Side-chain changes in a minibinder against the Saccharibacillus protease Prp

The site on the ribosomal processing cysteine protease Prp from Saccharibacillus is a largely helical surface where greasy side chains lie among glycines, small residues and polar amides. A binder has to cover the nonpolar parts while accommodating the polar groups between them. Here the binder is a 76-residue helical protein. All structures and effects on binding come from a prediction model's assessment of the interface, and none is measured.

Target sequence: MYEPDEQELEFQKSILDEVDHSLTVTFFYNEKRALYGFVASGTSQFDAYGEDILSAGVSALILNTINSLFALTEDIVEEETRRNHSSCMLPNLKAKNRASREAITLLKSLEIGIEGIQHMYGEEHLTIERTYAGPPAKVFKLFK

Starting binder: GRTLEERLAEYQSPEALRAAAGSDVEALVQYQIDVVDKLLENDDDSDDPLTPRDRAVLEIMRAAYQATLDYIRSLN

In silico complex, binder last:
Amino acid sequence: MYEPDEQELEFQKSILDEVDHSLTVTFFYNEKRALYGFVASGTSQFDAYGEDILSAGVSALILNTINSLFALTEDIVEEETRRNHSSCMLPNLKAKNRASREAITLLKSLEIGIEGIQHMYGEEHLTIERTYAGPPAKVFKLFK
Amino acid sequence: GRTLEERLAEYQSPEALRAAAGSDVEALVQYQIDVVDKLLENDDDSDDPLTPRDRAVLEIMRAAYQATLDYIRSLN
């Protein structure tokens, strides 16, 4: 079985980071299924066709959510924004299931807003993914 | 003209959001809708009108904020 070396993995990541995939928002849930963060990646290269408008709208909602976390809460927020990539994580919510009510509501609000955009414009232009932490009880009982 | 990002910046800083909403998430979402409506109303400003693209982006944002506001209100 072929296993790529570390240099090959870094090259593959570098190509993916310049991408290439359609706009995707991934939501992250802790072991108690609380939403603790998100990553948005990808974008459209074409203006004036739904996808560019969607990328701009999603980016605006994400920026607002990050700024609101800083304005309305004292929760620790780890965020990073670079071209075609934005991430936001609440480490205490991830690790300890501990967050302000406002932070929980703000993250849920983003999820609802992104789902609303996808519903209005279709799944072919905005992909939503969800990643759950911890040992999945259902996976333990399922055959792979 | 100004980009949509530049138009939004004065309304969406942490300082502006805190002043508008304090720690009240419902008030914050309502404020975002109000900002969008204010910018859409500004399309008759002869100095620096919105482009059709920027109007479309604002409408996307408004729809998302409205869905969020409806959710928050359903919790009461």
């Amino acid at each position: 079985m072929y296993e790529p070396d570390e240099q090959e993995l870094e090259f593959q990541k570098s190509i993916l980071d310049e991408v290439d995939h359609s706009l995707t928002v991934t939501f992250f849930y802790n072991e108690k299924r609380a939403l603790y963060g998100f990553v948005a990646s990808g974008t459209s290269q074409f203006d004036a066709y739904g996808e560019d408008i969607l990328s701009a709208g999603v980016s605006a909602l994400i920026l607002n959510t990050i700024n609101s976390l800083f304005a309305l809460t004292e929760d620790i927020v780890e965020e990073e924004t670079r071209r075609n990539h934005s991430s936001c994580m609440l480490p205490n919510l991830k690790a300890k299931n501990r967050a302000s009510r406002e932070a929980i509501t703000l993250l849920k609000s983003l999820e609802i807003g992104i789902e609303g955009i996808q519903h209005m414009y279709g799944e072919e232009h905005l992909t939503i993914e969800r990643t759950y932490a911890g040992p999945p009880a259902k996976v333990f009982k399922l055959f792979k | 003209g100004r980009t949509l990002e530049e138009r939004l910046a004065e309304y969406q800083s942490p300082e502006a959001l805190r002043a508008a909403a304090g720690s009240d998430v419902e008030a914050l979402v309502q404020y975002q809708i109000d900002v969008v409506d204010k910018l859409l109303e500004n399309d008759d400003d002869s100095d620096d009108p919105l482009t059709p693209r920027d109007r479309a982006v604002l409408e996307i944002m408004r729809a998302a904020y409205q869905a969020t506001l409806d959710y928050i209100r359903s919790l009461n």

The starting binder lays its fourth helix along the target, while its first three helices meet the area around target N64, N67 and L72. Each design changes the current lead, initially the starting binder, and is compared with it. Changes always refer to binder residues.

1. The first design is A64G/A67H, both in the fourth helix. Binder A64 rests against target L61, G113 and I117, while A67 only grazes target I112. The pair is predicted to stabilize the complex and becomes the current lead. G64 makes little contact, H67 lies against target I112 and G116, and binder T68 gains a hydrogen bond to the backbone of target G113, although some contacts with target N67 and S68 are lost. Removing a methyl group opposite a target glycine may let the helices sit closer, and histidine covers more surface, but this design cannot separate the two effects.

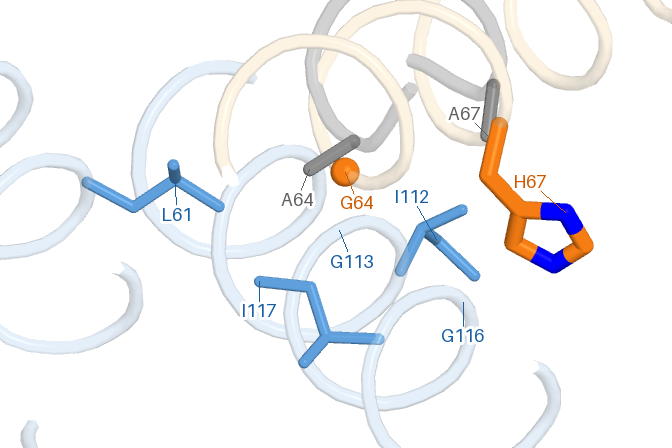
A64G/A67H beside target L61, I112, G113, G116 and I117, with old side chains in gray, new ones in orange and target residues in blue. In every panel, a dashed line is a polar contact in that particular model; some don't hold up in repeat predictions, and the text doesn't count them.

2. R53E reverses a charge near the start of the fourth helix, where the arginine forms a salt bridge with E51 in a target loop. The change is predicted to destabilize the complex strongly. The glutamate touches target Y49 and E51, placing like charges close together. Loss of the salt bridge is a likely cause, and the added tyrosine contact does not make up for it.

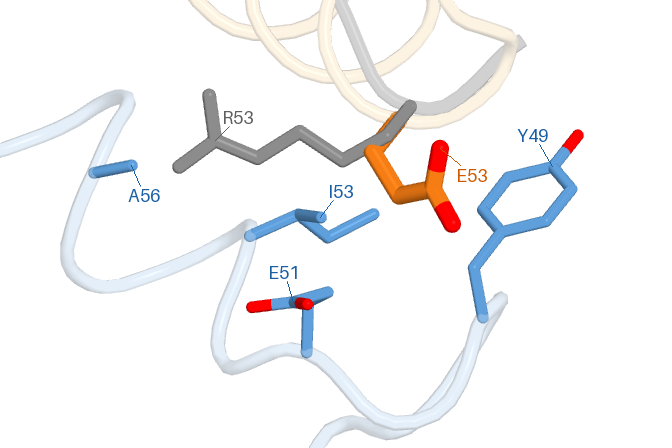
R53E with target Y49, E51, I53 and A56.

3. L17V shortens a side chain in the second helix that lies against target N67 and A71. A large destabilization is predicted. The valine touches target L72 in place of the former partners. Valine branches close to the backbone and suits helices less well than leucine, so both reach and local geometry may suffer.

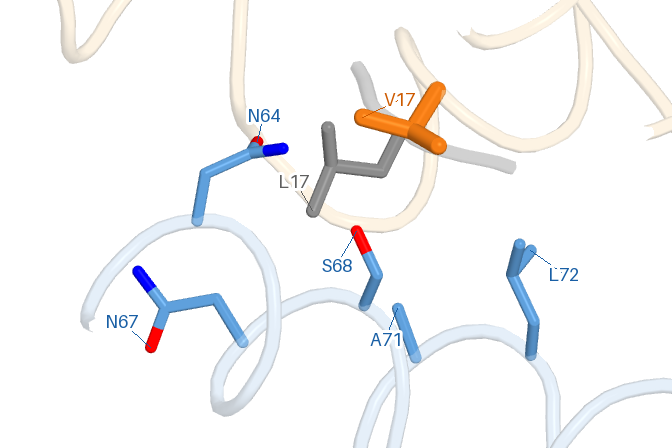
L17V with target N64, N67, S68, A71 and L72.

4. E59M/Y71L alters two positions in the fourth helix. Binder E59 only brushes target Y121, whereas Y71 covers target K108 and I112. Together the changes are predicted to destabilize the complex. M59 stays as marginal as the glutamate, and L71 keeps target I112 but loses K108. An aromatic ring can lie along the aliphatic stem of a lysine, so that loss is a plausible cause, though neither change is tried alone.

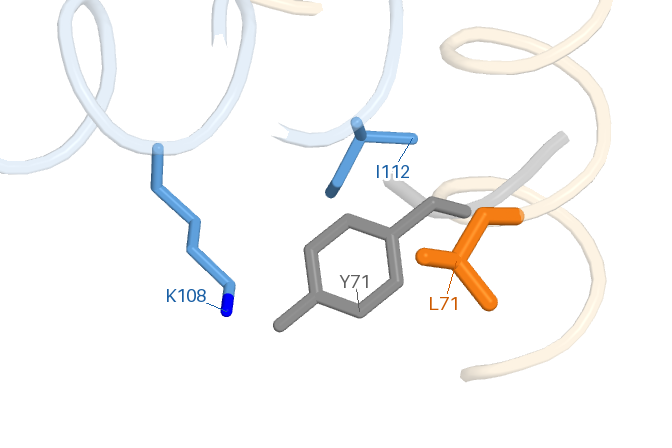
Y71L with target K108 and I112.

5. A63R places a long, charged side chain in the fourth helix where alanine meets target M120. The predicted complex is much less stable. The arginine keeps M120 and adds a contact and a hydrogen bond with target Y121, but binder I60 loses touch with target G57. The extra bulk may disturb the seating of the helix, at a cost that a new hydrogen bond does not repay.

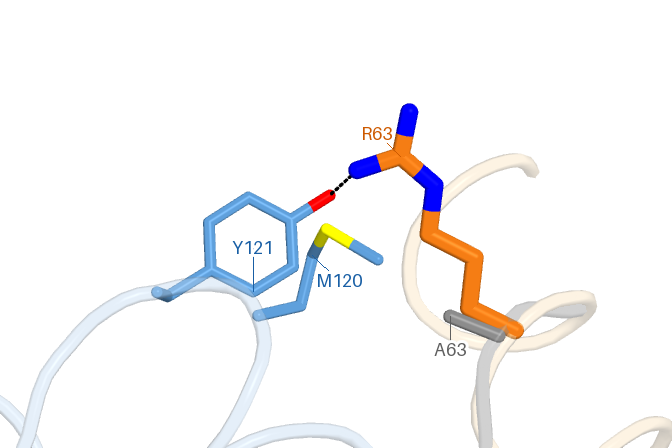
A63R with target M120 and Y121.

6. L28F enlarges a third-helix residue that, in the current lead, makes only glancing contact with target S68, L72 and L106. This is predicted to destabilize the complex severely. The ring presses against target S68 and L106, and binder Y65 gains a hydrogen bond to target N64. These added contacts do not explain the result, although a large, rigid, nonpolar ring may fit the space poorly.

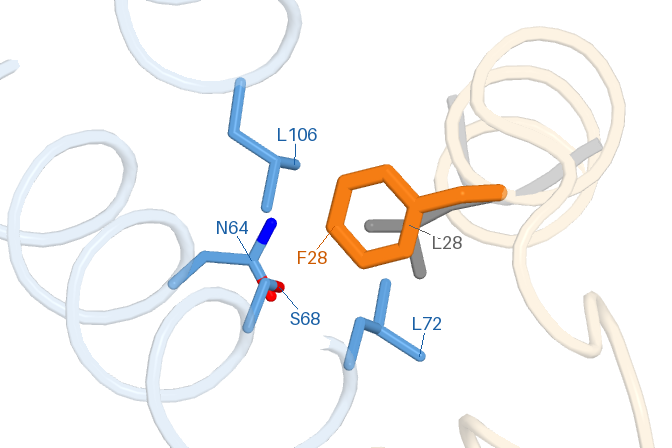
L28F with target N64, S68, L72 and L106.

7. L17E puts an acid in place of the leucine that lies on target N67 and A71. The prediction is a destabilized complex, though the penalty is smaller than with valine. The glutamate hydrogen bonds to target N64 and S68 and gives up the leucine's contacts. Both replacements lose those contacts, which suggests that they matter. The new bonds may only partly offset that loss and the cost of taking a charge out of water.

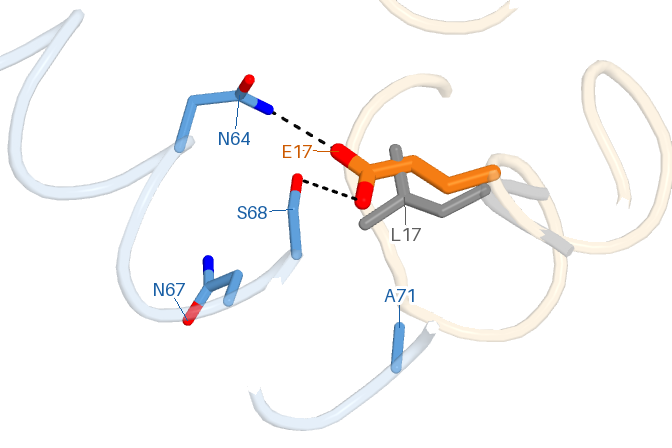
L17E with target N64, N67, S68 and A71.

8. L28H offers a smaller, polar ring in place of the leucine that skims target S68, L72 and L106. Predicted stability is essentially unchanged, and the current lead keeps its leucine. The histidine hydrogen bonds to target N64 and S68 and touches S68 and L72. It may be tolerated where phenylalanine is not because it is more compact and can pair with these polar neighbours.

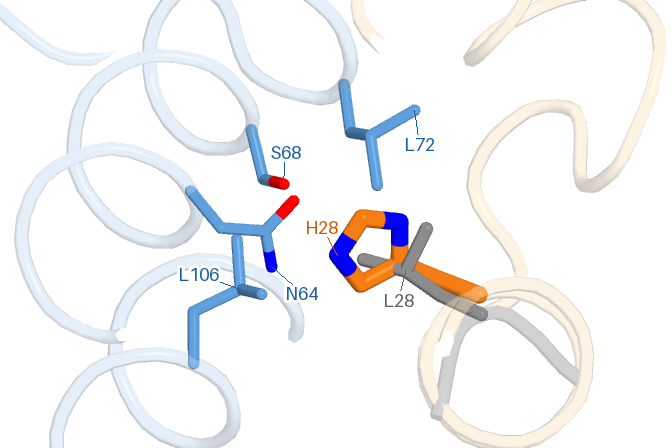
L28H with target N64, S68, L72 and L106.

9. I60A trims a fourth-helix residue surrounded by target I53, L54, G57, I117 and Y121. The change is predicted to destabilize the complex greatly. Of those partners, alanine retains only Y121. Isoleucine appears to serve as a hydrophobic anchor, and a lone methyl group probably leaves this nonpolar hollow unfilled.

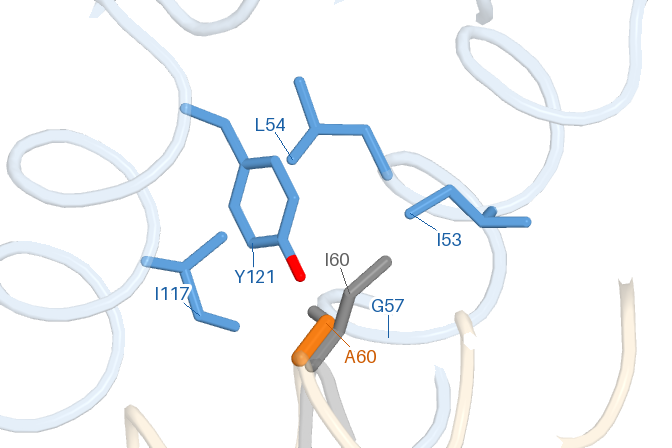
I60A with target I53, L54, G57, I117 and Y121.

10. Q32M replaces an amide with a thioether in the third helix, where the glutamine rests against target N64. It is predicted to stabilize the complex and joins A64G/A67H in the current lead. The methionine itself hardly meets N64. Nearby, binder L17 exchanges target A71 for S68, binder P14 regains target N67, and binder Q12 recovers a backbone hydrogen bond to N67. The benefit may therefore be indirect, with a flexible, nonpolar side chain helping the first two helices settle on the target.

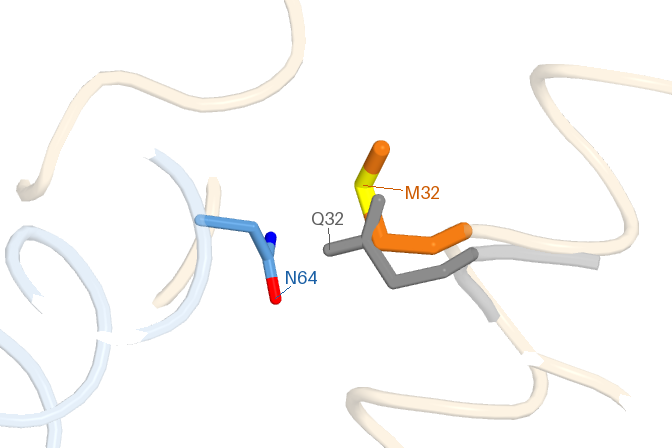
Q32M with target N64.

11. M32L exchanges that methionine, which is only lightly in touch with target N64, for a branched residue of similar size. Here the prediction is a sharp loss of stability. Leucine contacts N64 more fully, but binder P14, L28 and Y65 lose their contacts with target N67, S68 and N64, respectively. Hydrophobicity alone is evidently not enough, and the unbranched shape of methionine may be what lets its neighbours fit.

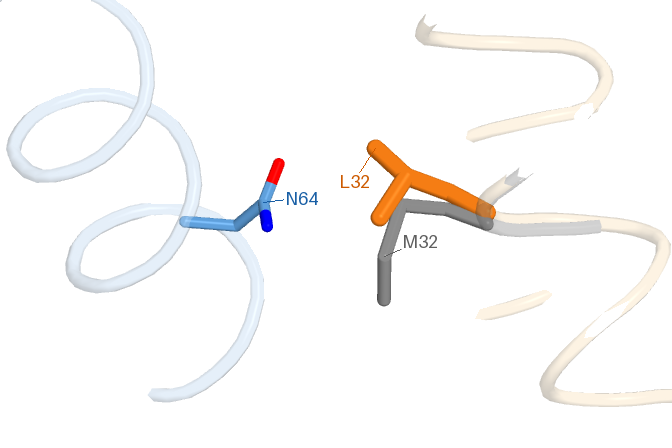
M32L with target N64.

12. D24E lengthens an acidic residue in the loop before the third helix, where it makes faint contact with target L72. Although conservative, the change is predicted to destabilize the complex markedly. The glutamate has no lasting contact with the target, and the contacts do not account for so large an effect. Aspartate often caps the start of a helix, a role that glutamate fills less well, so the cause may lie within the binder.

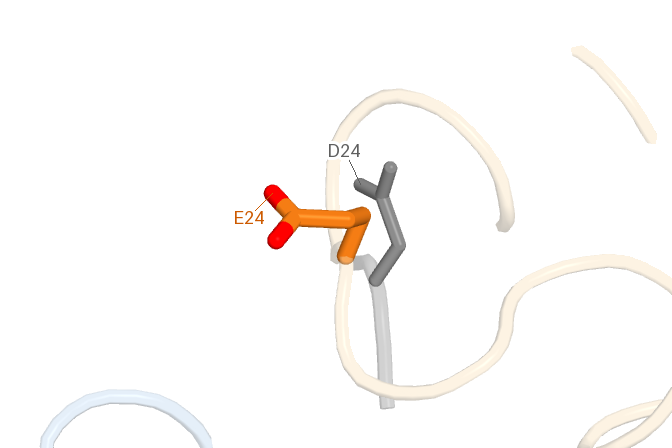
D24E, with no target residue near enough to be drawn.

13. R53Y substitutes an aromatic ring for the arginine, which still forms its salt bridge with target E51. A much less stable complex is predicted. The tyrosine touches target Y49, E51 and I53 but cannot form an ion pair, and binder Q12, P14 and L17 lose contacts with target N67 and S68. As in design 2, broader contact with the target loop seems a poor exchange for an existing salt bridge.

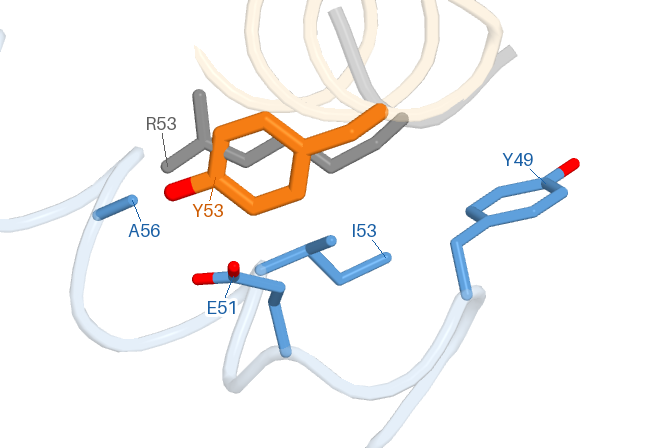
R53Y with target Y49, E51, I53 and A56.

14. G22F adds a large side chain to the loop after the second helix, where glycine passes close to target A71 and L72. The change is predicted to destabilize the complex substantially. The ring gains no real hold on L72, while binder R18 loses its hydrogen bond to the backbone of target A71 and binder L28 loses target S68. The turn may depend on a backbone conformation that glycine adopts most easily.

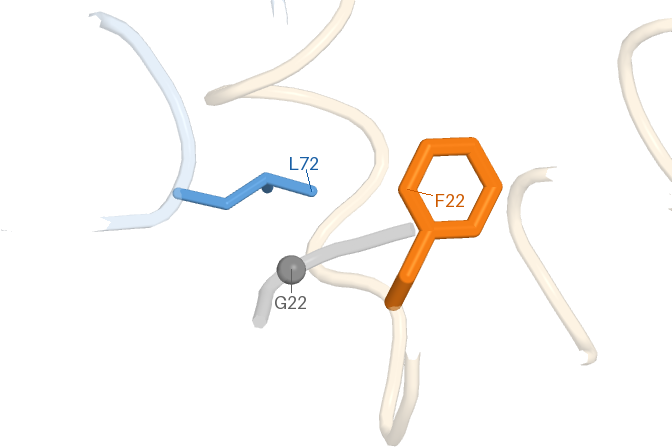
G22F with target L72.

15. T68S removes a methyl group from a fourth-helix residue that touches target S109 and hydrogen bonds to its backbone. This design is predicted to stabilize the complex and becomes the current lead. Serine preserves both interactions. Binder Y71 and I72 now also reach target S109, and binder H67 shifts from target M120 to I112. The smaller residue probably lets this end of the helix approach more closely while retaining the useful hydroxyl.

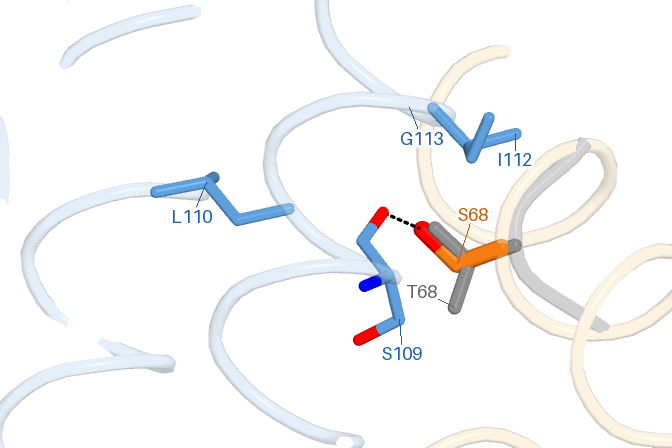
T68S with target S109, L110, I112 and G113.

16. H67Q replaces the histidine that lies on target I112 and G116 with a flexible amide. The predicted stability of the complex stays about the same, and the change is not kept. Glutamine maintains both contacts and adds target M120, while binder I72 loses target S109. This position does not appear to need a ring.

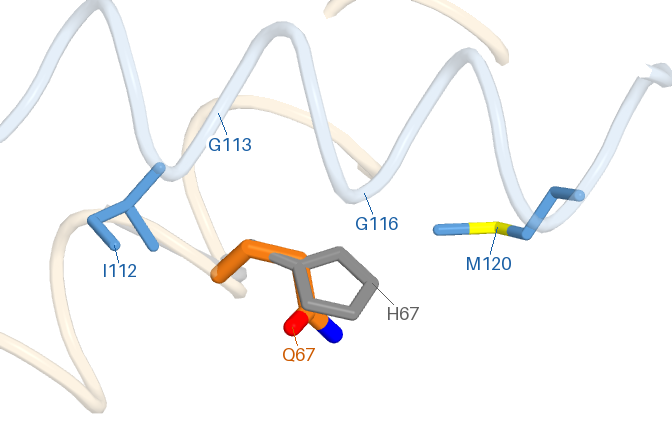
H67Q with target I112, G113, G116 and M120.

17. R53E is now made in the current lead, in which the arginine touches target E51 but no longer forms a salt bridge. It is predicted neither to stabilize nor to destabilize the complex appreciably, and arginine is retained. The glutamate again meets target Y49 and sits near the like charge of E51, and binder Q12 loses a hydrogen bond to target N64. The contrast with designs 2 and 13 suggests that replacing the arginine is costly mainly when it breaks a salt bridge.

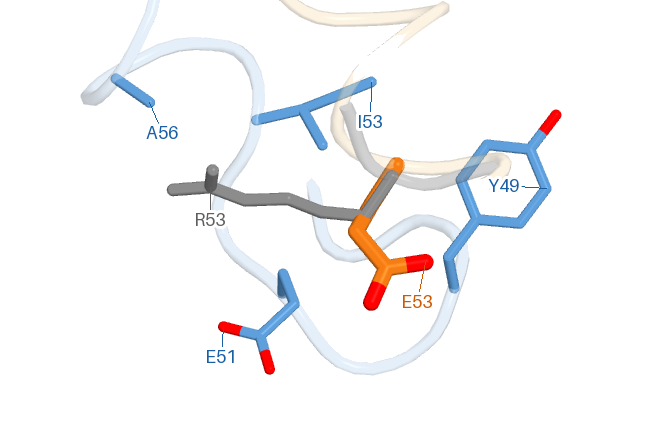
R53E with target Y49, E51, I53 and A56.

18. H67A restores the original alanine in place of the histidine that contacts target I112 and G116. No appreciable change in stability is predicted, so the current lead stands. Alanine keeps I112 and loses G116. Histidine thus seems dispensable here, which points to A64G as the likelier source of the gain in design 1, although the binder has changed elsewhere since then.

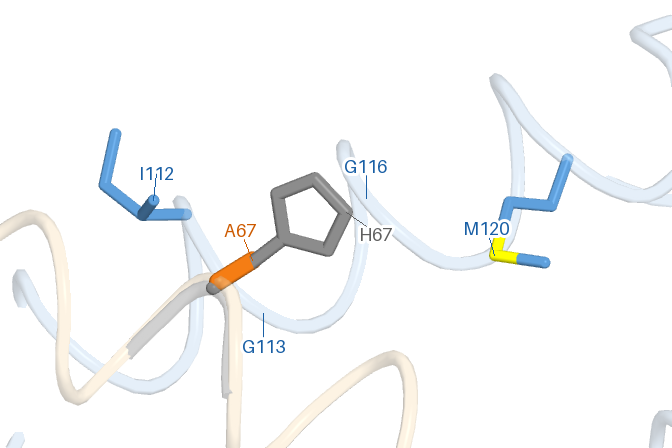
H67A with target I112, G113, G116 and M120.

The best binder overall is design 15, which carries Q32M/A64G/A67H/T68S. Its interface is modelled with confidence, and it is predicted to form a far more stable complex than the starting binder does.

Final binder: GRTLEERLAEYQSPEALRAAAGSDVEALVQYMIDVVDKLLENDDDSDDPLTPRDRAVLEIMRAGYQHSLDYIRSLN

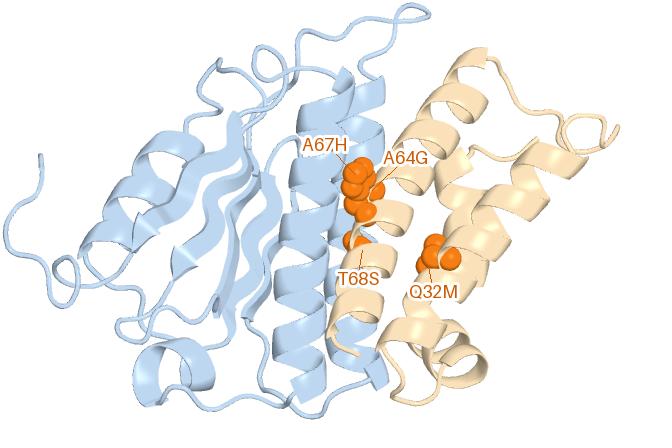
The whole final complex, with the target in pale blue, the binder in pale orange and the side chains that differ from the start as orange spheres.

The predictions favor a closely seated fourth helix, anchored by a sizeable hydrophobic residue such as binder I60 among target I53, L54, G57, I117 and Y121. Small residues suit the stretch that follows: alanine at binder 63 against target M120, probably glycine at 64 opposite target G113, and serine at 68, bonding to the backbone of target S109. Tyrosine at binder 71 covers target K108 and I112 and appears worth keeping, whereas position 67 accepts histidine, glutamine or alanine. Arginine is the safest choice at binder 53, though it seems to matter only when it pairs with target E51.

Around target N64, N67, S68 and L72, the predictions favor leucine at binder 17, leucine or histidine at 28, and unbranched methionine at 32, with G22 and D24 left intact in the connecting loop. They disfavor shrinking the anchor at 60, adding bulk at 22 or 63, and placing phenylalanine at 28 or leucine at 32. Extra contacts or hydrogen bonds from a single side chain bring no predicted benefit when they come at the expense of its neighbours' fit.